Interviewer: The target is a SWIB/MDM2 domain-containing protein, with this sequence: MPDKAKSKPSEGKASGEVEGTKIAKPAKGNKPNALQQPLQPSAELGAVVGEEKLARGEAVSKVWAYIKANKLQNPKDGREILADDKLRKVFGKDKVTMFEMNKHLAQHLK

The starting binder is a nanobody, numbered sequentially along its chain: DVQLVESGGGLVQPGGSLRLSCAASESDISNDMIAWYRQGPGEQRELVAVITSKGKTDYADSVKGRFTISRDNAKNMVYLLMSNLRPEDTAVYYCNRVGEGPWGQGTQVTVSS

The two are predicted to dock like this:
């Protein structure tokens, strides 16, 4: 598996794959580097997940940790996320579904 | 934390159906919001369906009308009934409590003629 293979998702072209990251040797027959390429969070998302590049899955996990820690799920319907000031800058609105949230997060990772 | 175990995957022809199961043998999930996710070849893991503890559901647009998430709290189980399967539904499917890890090994669904 080429470690620097161009993987072409949407706008998050990541030809600048990590340099200096020490990852355990990957198993043969799988291409985790394309799915785990570090992406740059926007300034808005960075206020929640930090400013360093990270994989999209890591960003989603950190956002959920933030949501749970700040009790941002609608207590009557956990499918709905109620944005605080930081998340409103990411979502552009006060309420999103889990599916809408994931779309916004993808747009904030380049 | 005890991860959930996925099963029921397999090889199926386009237009076919499968029912996936999500089990937790040592923890009660009846009060948890449970979701199914999938990860196709070279793709990011994506949310497919979610069910609340009270049985409210939601789905990704790509599977609405074809997939049904359900739960049987007496059996401590969550299911994903997949109908009218397409090749693009080929993926490893995972279930989890929403917002939590770790992930199980998943169950492979392959839709191919």
């Amino acid at each position: 598996m080429p470690d620097k293979a161009k993987s072409k998702p949407s706008e998050g072209k990541a030809s600048g794959e990590v340099e200096g990251t020490k990852i355990a040797k990957p198993a043969k027959g799988n291409k985790p580097n394309a799915l785990q390429q570090p992406l740059q969070p926007s300034a808005e998302l960075g206020a929640v997940v930090g400013e360093e590049k990270l994989a999209r899955g890591e960003a989603v996990s950190k956002v959920w940790a933030y949501i749970k820690a700040n009790k941002l799920q609608n207590p009557k319907d956990g499918r709905e996320i109620l944005a605080d000031d930081k998340l409103r800058k990411v979502f552009g609105k006060d309420k999103v579904t889990m599916f809408e949230m994931n779309k916004h997060l993808a747009q904030h990772l380049k | 934390d005890v991860q959930l175990v996925e099963s029921g995957g397999g090889l199926v022809q386009p237009g076919g159906s499968l029912r996936l199961s999500c089990a937790a043998s040592e923890s009660d999930i009846s009060n948890d919001m449970i979701a199914w996710y999938r990860q196709g070849p070279g793709e990011q893991r994506e949310l497919v369906a979610v069910i609340t503890s009270k049985g409210k559901t939601d789905y990704a647009d790509s599977v609405k009308g074809r997939f049904t998430i359900s739960r049987d709290n007496a059996k401590n189980m969550v299911y994903l009934l997949m109908s009218n399967l397409r090749p693009e539904d080929t993926a490893v499917y995972y279930c989890n409590r929403v917002g939590e890890g770790p992930w199980g090994q998943g169950t492979q669904v392959t839709v191919s003629s």

Designer: Every structure and outcome here comes from computation, with nothing measured in an experiment.

Interviewer: Does swapping N to D at position 31 make the binder stick better?

Designer: No, predicted binding stays roughly where it was. Neither side chain at this CDR1 position keeps in contact with the target, although the pose shifts. The starting design stays.

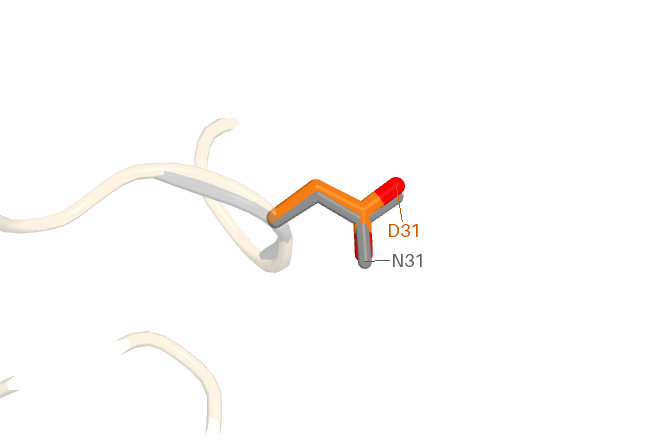
N to D at position 31, with the old side chain gray and the new one orange; target residues, blue in other close-ups, are too distant to appear. In every panel, a dashed line is a polar contact in that particular model; the discussion ignores those that don't recur across predictions.

Interviewer: Is the candidate with D to E at position 58 and Y to W at position 59 tighter or looser?

Designer: Looser, in the prediction, so both swaps are dropped. In CDR2, E58 keeps the packing against target F99 and adds a salt bridge to target R79, while position 59 still only grazes F99. However, the backbone hydrogen bonds from binder T57 to target R79 and binder V98 to target K68 disappear, which may outweigh the new charge pair.

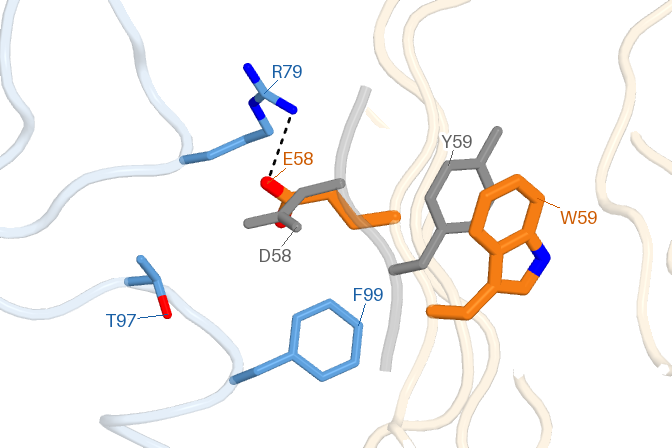
D to E at position 58 and Y to W at position 59, with target R79, T97 and F99.

Interviewer: Does D to P at position 58 sacrifice binding strength?

Designer: Yes, the predicted loss is large. D58 rests against target F99, whereas the proline candidate cannot be placed reliably on the target. Proline restricts the backbone and lacks an amide hydrogen, so it may distort this stretch of CDR2.

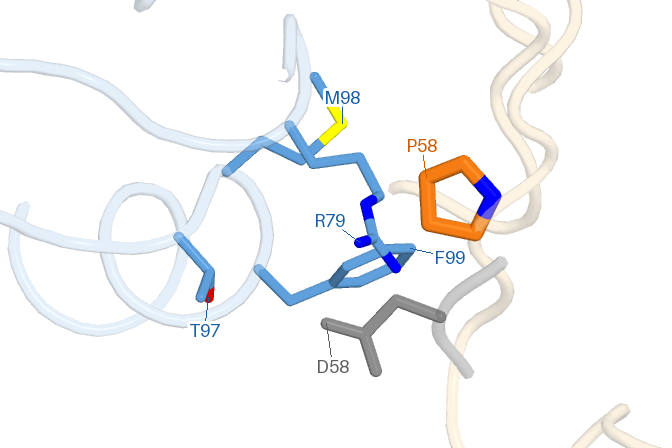
D to P at position 58, with target R79, T97, M98 and F99.

Interviewer: With K to Y at position 56, is binding stronger or weaker?

Designer: Much weaker, as modelled. K56 in CDR2 lies against target R79, putting two positive charges together. Tyrosine removes that repulsion, yet no dependable pose emerges. Its rigid ring may fit poorly, though there are no contacts to confirm that.

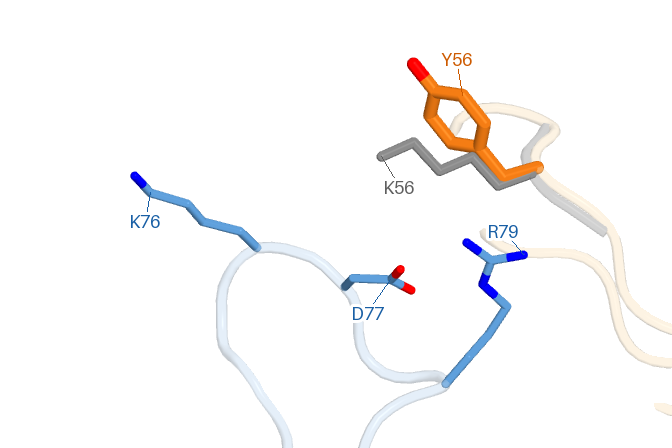
K to Y at position 56, overlaid on the earlier pose beside target K76, D77 and R79.

Interviewer: What do N to D at position 31, M to N at position 33 and G to T at position 101 do to the complex?

Designer: They are predicted to strengthen it, making this the best design so far. In CDR1, M33 packed against target G78 and R79; the smaller, polar N33 just brushes target Q73 and G78, and D31 remains out of contact. In CDR3, T101 gains a light touch on target S61. The pose shifts, bringing binder T52 against target G78 and breaking the salt bridge between binder E100 and target K68. The swap at 31 was neutral alone, but the gain cannot be assigned to any one change.

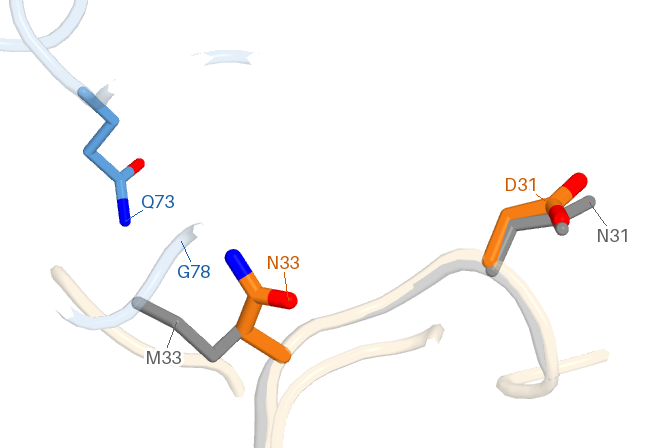
M to N at position 33 and N to D at position 31, with target Q73 and G78.

Interviewer: On that design, do N to D at position 96 and P to Q at position 102 improve binding?

Designer: No, computed binding gets worse, and neither is kept. These CDR3 positions make no lasting target contact before or after, so contacts don't explain the result. The pose moves, perhaps because the loop changes shape.

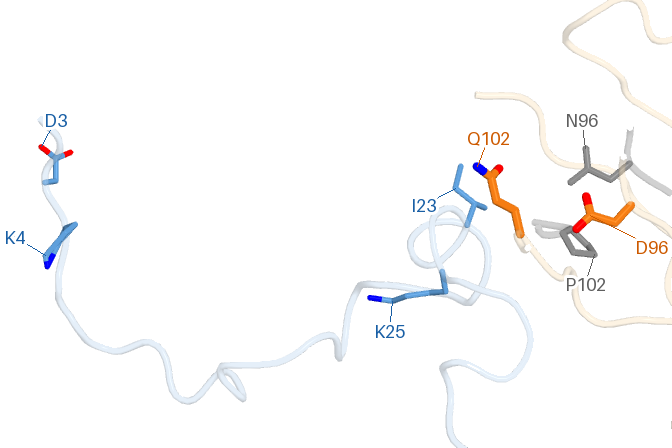
N to D at position 96 and P to Q at position 102, with target D3, K4, I23 and K25.

Interviewer: Do G to S at position 55 and K to L at position 56 give a tighter or looser binder?

Designer: Tighter, by prediction, and both CDR2 swaps carry forward. Position 55 stays clear of the target. L56 packs against target D77 and R79 without lysine's positive charge, and the shifted pose restores the salt bridge from binder E100 to target K68. Relief of repulsion is a plausible reason, although serine may contribute.

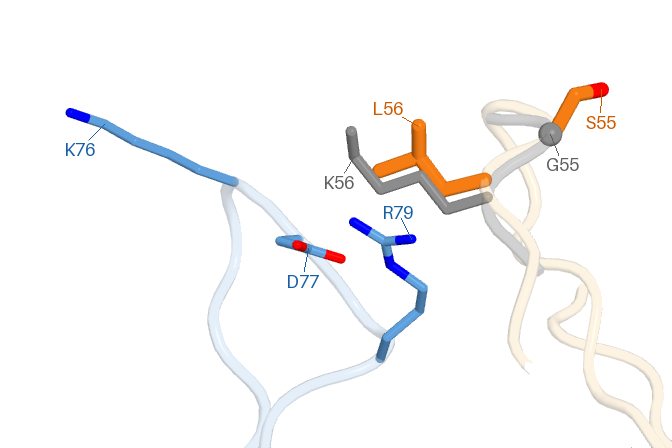
G to S at position 55 and K to L at position 56, with target K76, D77 and R79.

Interviewer: Do N to T at position 33, V to N at position 50 and D to Q at position 58 cost strength?

Designer: Yes, a great deal in the prediction. T33 touches the target only lightly. In CDR2, N50 adds target R79 to its M98 contact, and Q58 adds target R79 and T97 to F99. But binder T52 loses target G78, and binder L56 loses target D77 and R79. A polar amide may also suit the target's methionine less well than valine does.

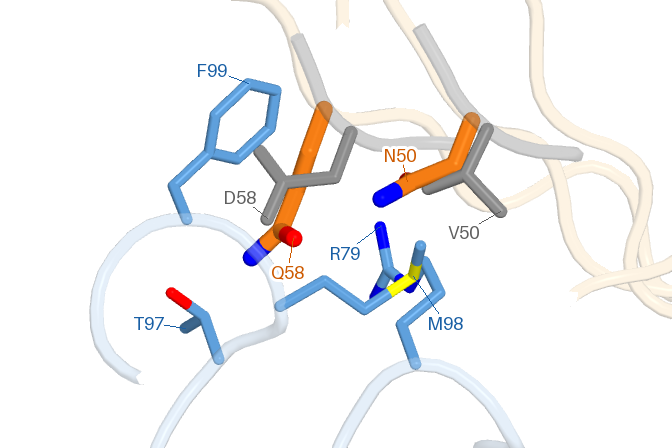
V to N at position 50 and D to Q at position 58, with target R79, T97, M98 and F99.

Interviewer: Which word fits binding after V to F at position 98, stronger or weaker?

Designer: Weaker, by a wide computed margin. V98 in CDR3 sits against target W64 and M98, with a backbone hydrogen bond to target K68. Phenylalanine keeps the packing and reaches target M101, but the pose shifts and that bond goes. The ring seems too bulky for the original arrangement.

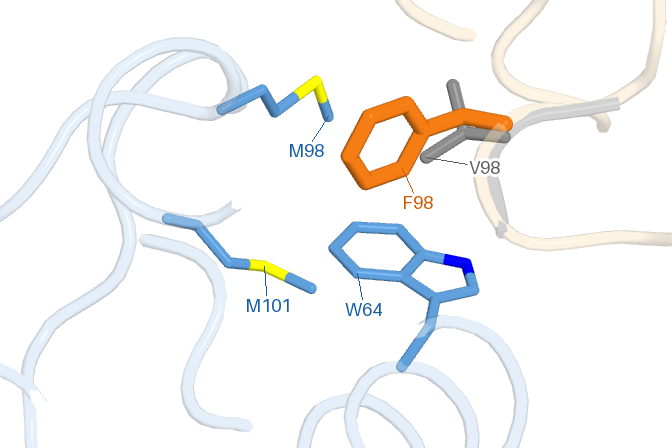
V to F at position 98, with target W64, M98 and M101.

Interviewer: How do N to Y at position 33 and D to L at position 58 affect the complex?

Designer: They greatly weaken the modelled complex. Y33 turns light contact into packing against target Q73, G78 and M98, while L58 adds target R79 to F99. The binder shifts, and its V98 and E100 lose their bonds to target K68. The extra packing may come at the expense of that CDR3 attachment.

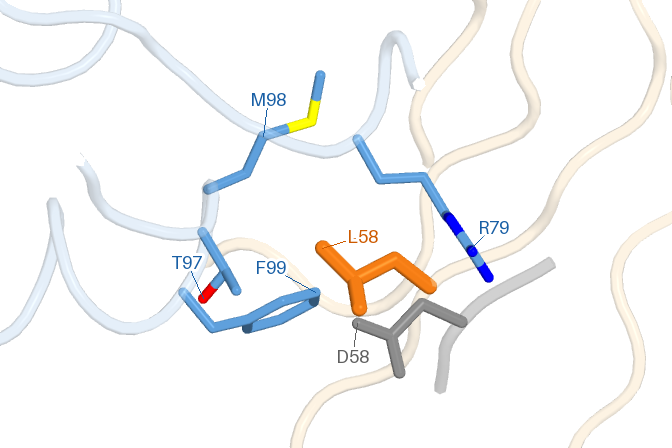
D to L at position 58, with target R79, T97, M98 and F99.

Interviewer: Does the binder stick better with D to Y at position 58 and G to D at position 99?

Designer: No, it is expected to bind far worse, and no convincing pose is found. Beforehand, D58 meets target F99, and G99 in CDR3 skims target W64 and K68. Both swaps add bulk, and either could be responsible.

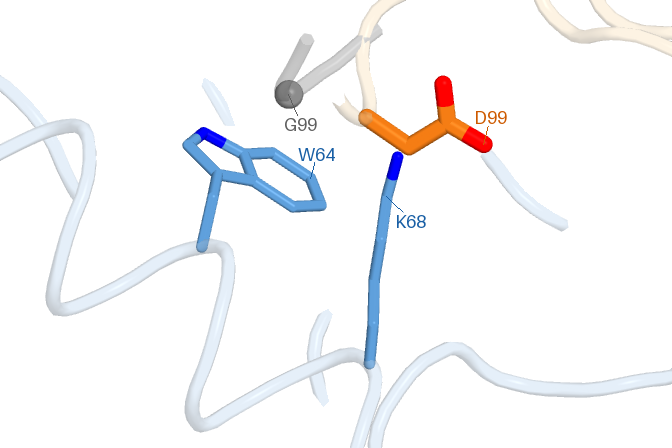
G to D at position 99, overlaid on the earlier pose beside target W64 and K68.

Interviewer: Take N to L at position 33, L to Y at position 56 and E to N at position 100. Tighter or looser?

Designer: Far looser in the prediction, with no reliable placement. The swaps replace the lightly touching N33, the leucine against target D77 and R79, and the charge paired with target K68. Tyrosine at 56 also did badly alone, which makes it a suspect.

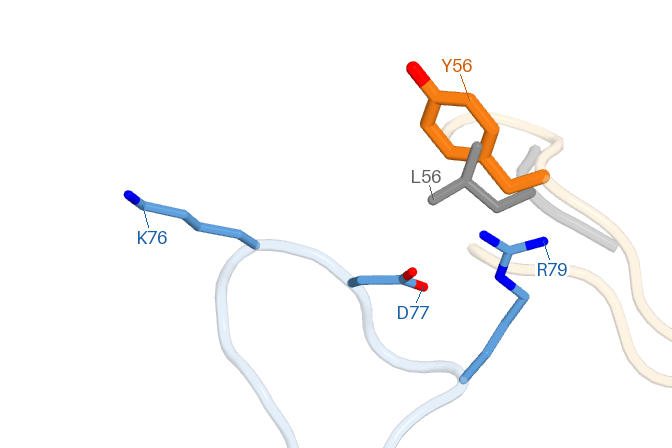
L to Y at position 56, overlaid on the earlier pose beside target K76, D77 and R79.

Interviewer: Is strength sacrificed by N to Y at position 33 with Y to W at position 59?

Designer: Yes, predicted strength falls sharply. Y33 now presses against target G78 while binder T52 loses that contact, suggesting that the ring displaces it. Position 59 still only grazes target F99. These modest changes don't fully explain so large a drop.

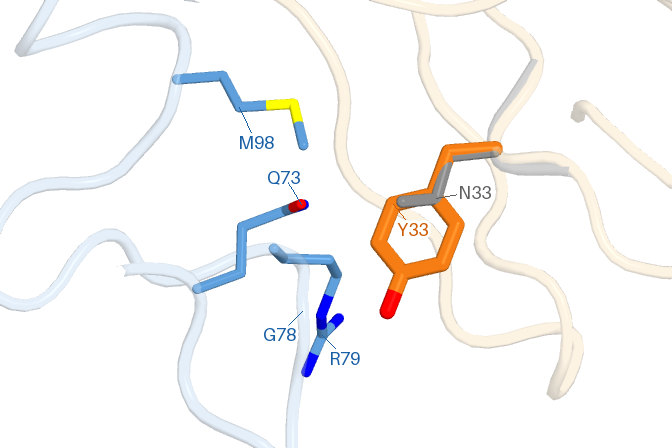
N to Y at position 33, with target Q73, G78, R79 and M98.

Interviewer: And D to E at position 58 by itself: stronger or weaker?

Designer: Weaker, as computed. Glutamate keeps the charge and the packing against target F99, and also reaches target T97. No lost contact accounts for the result, though it suggests that aspartate's shorter length matters.

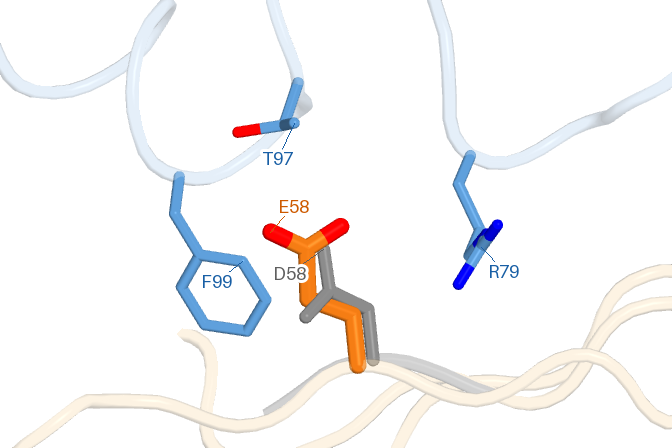
D to E at position 58, with target R79, T97 and F99.

Interviewer: What does N to D at position 33 do to the strength of the complex?

Designer: It strengthens the predicted complex and joins the best design so far. Where N33 only brushed target Q73 and G78, D33 forms a hydrogen bond to Q73. Aspartate is nearly the same size, and its charged carboxylate is a strong hydrogen bond acceptor, which probably explains the gain from this single swap.

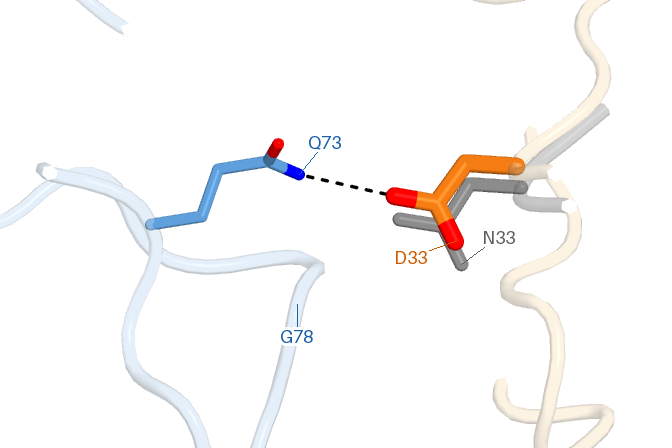
N to D at position 33, with target Q73 and G78.

Interviewer: Do D to V at position 33, V to S at position 50 and G to F at position 99 improve binding?

Designer: No, modelled binding is far worse. V33 trades the hydrogen bond with target Q73 for packing against target M98, which S50 no longer contacts. Binder F99 lies against target V60, W64, M98 and M101. The pose shifts and new backbone hydrogen bonds form, but those from binder Q44 to target A34 and binder V98 to target K68 are lost. The new contacts apparently cannot replace the old ones.

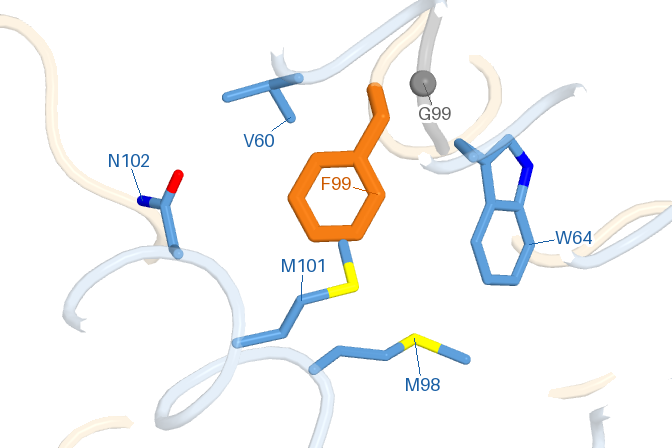
G to F at position 99, with target V60, W64, M98, M101 and N102.

Interviewer: Is the candidate with T to D at position 52, L to D at position 56 and D to Q at position 58 tighter or looser?

Designer: Much looser, by prediction, and its pose is uncertain. The replaced CDR2 residues pack against target D77, G78, R79 and F99. New acids could attract R79, but they might also repel D77 and each other, and the swap at 58 could be harmful itself.

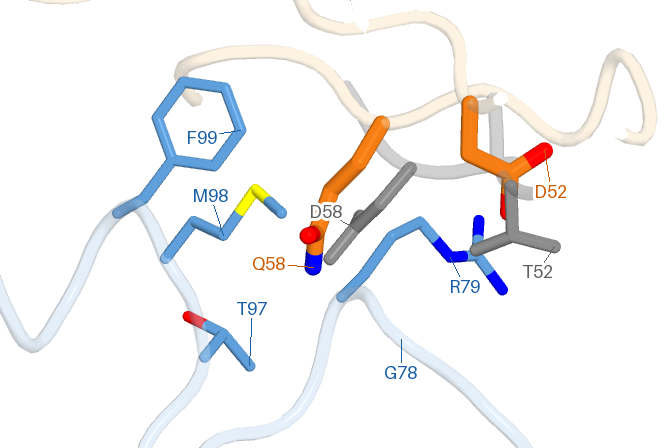
T to D at position 52 and D to Q at position 58, with target G78, R79, T97, M98 and F99.

Interviewer: Does V to L at position 98 give up binding strength?

Designer: Yes, computed strength drops. Leucine retains the packing against target W64 and M98 and the backbone hydrogen bond to target K68, but binder T52 loses target R79. Together with the phenylalanine result, this suggests that the site prefers valine's compact shape.

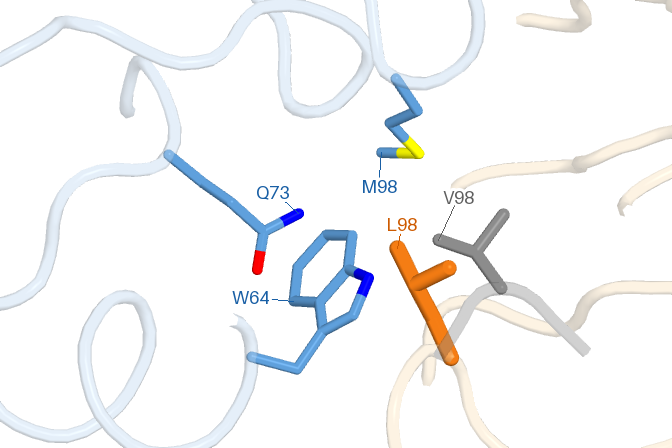
V to L at position 98, with target W64, Q73 and M98.

Interviewer: Which design is best overall?

Designer: The one carrying N to D at position 31, M to D at position 33, G to S at position 55, K to L at position 56 and G to T at position 101. It is predicted to bind far better than the start, with a confidently modelled interface.

Its sequence is: DVQLVESGGGLVQPGGSLRLSCAASESDISDDDIAWYRQGPGEQRELVAVITSKSLTDYADSVKGRFTISRDNAKNMVYLLMSNLRPEDTAVYYCNRVGETPWGQGTQVTVSS

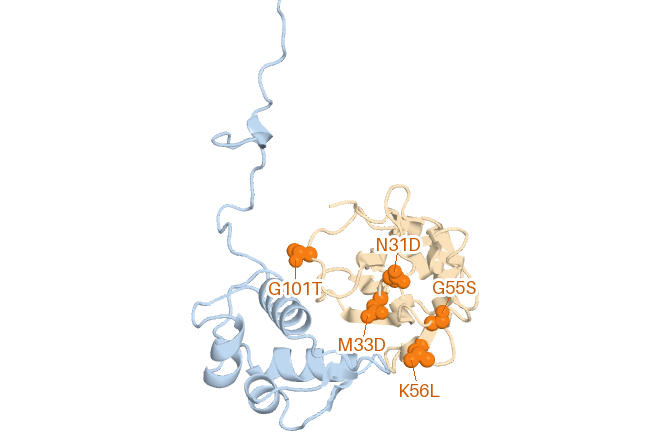
The whole final complex, with the target pale blue, the binder pale orange and side chains that differ from the start as orange spheres.

Interviewer: What does this target want from a binder?

Designer: The predictions favor modestly sized nonpolar side chains over the target's W64, M98 and F99, supplied by binder V98 and V50 and framework L47 and A60. Beside target F99, binder position 58 does best as aspartate.

Along the target loop from Q73 to R79, they favor a short hydrogen bond acceptor at binder position 33, best as aspartate, with uncharged packing from T52 and L56. Hydrogen bonds involving backbone link binder T57, V98 and Q44 to target R79, K68 and A34 respectively. The salt bridge from binder E100 comes and goes, and is not among the final contacts.

The predictions disfavor tyrosine at binder position 56, proline or glutamate at 58, and larger side chains at 98. Bulk at 33 or 99, polar residues at 50 and acids at 52 and 56 also look unfavorable, though those swaps appear only in combinations. Added contacts tend not to pay when they displace existing packing or backbone hydrogen bonds.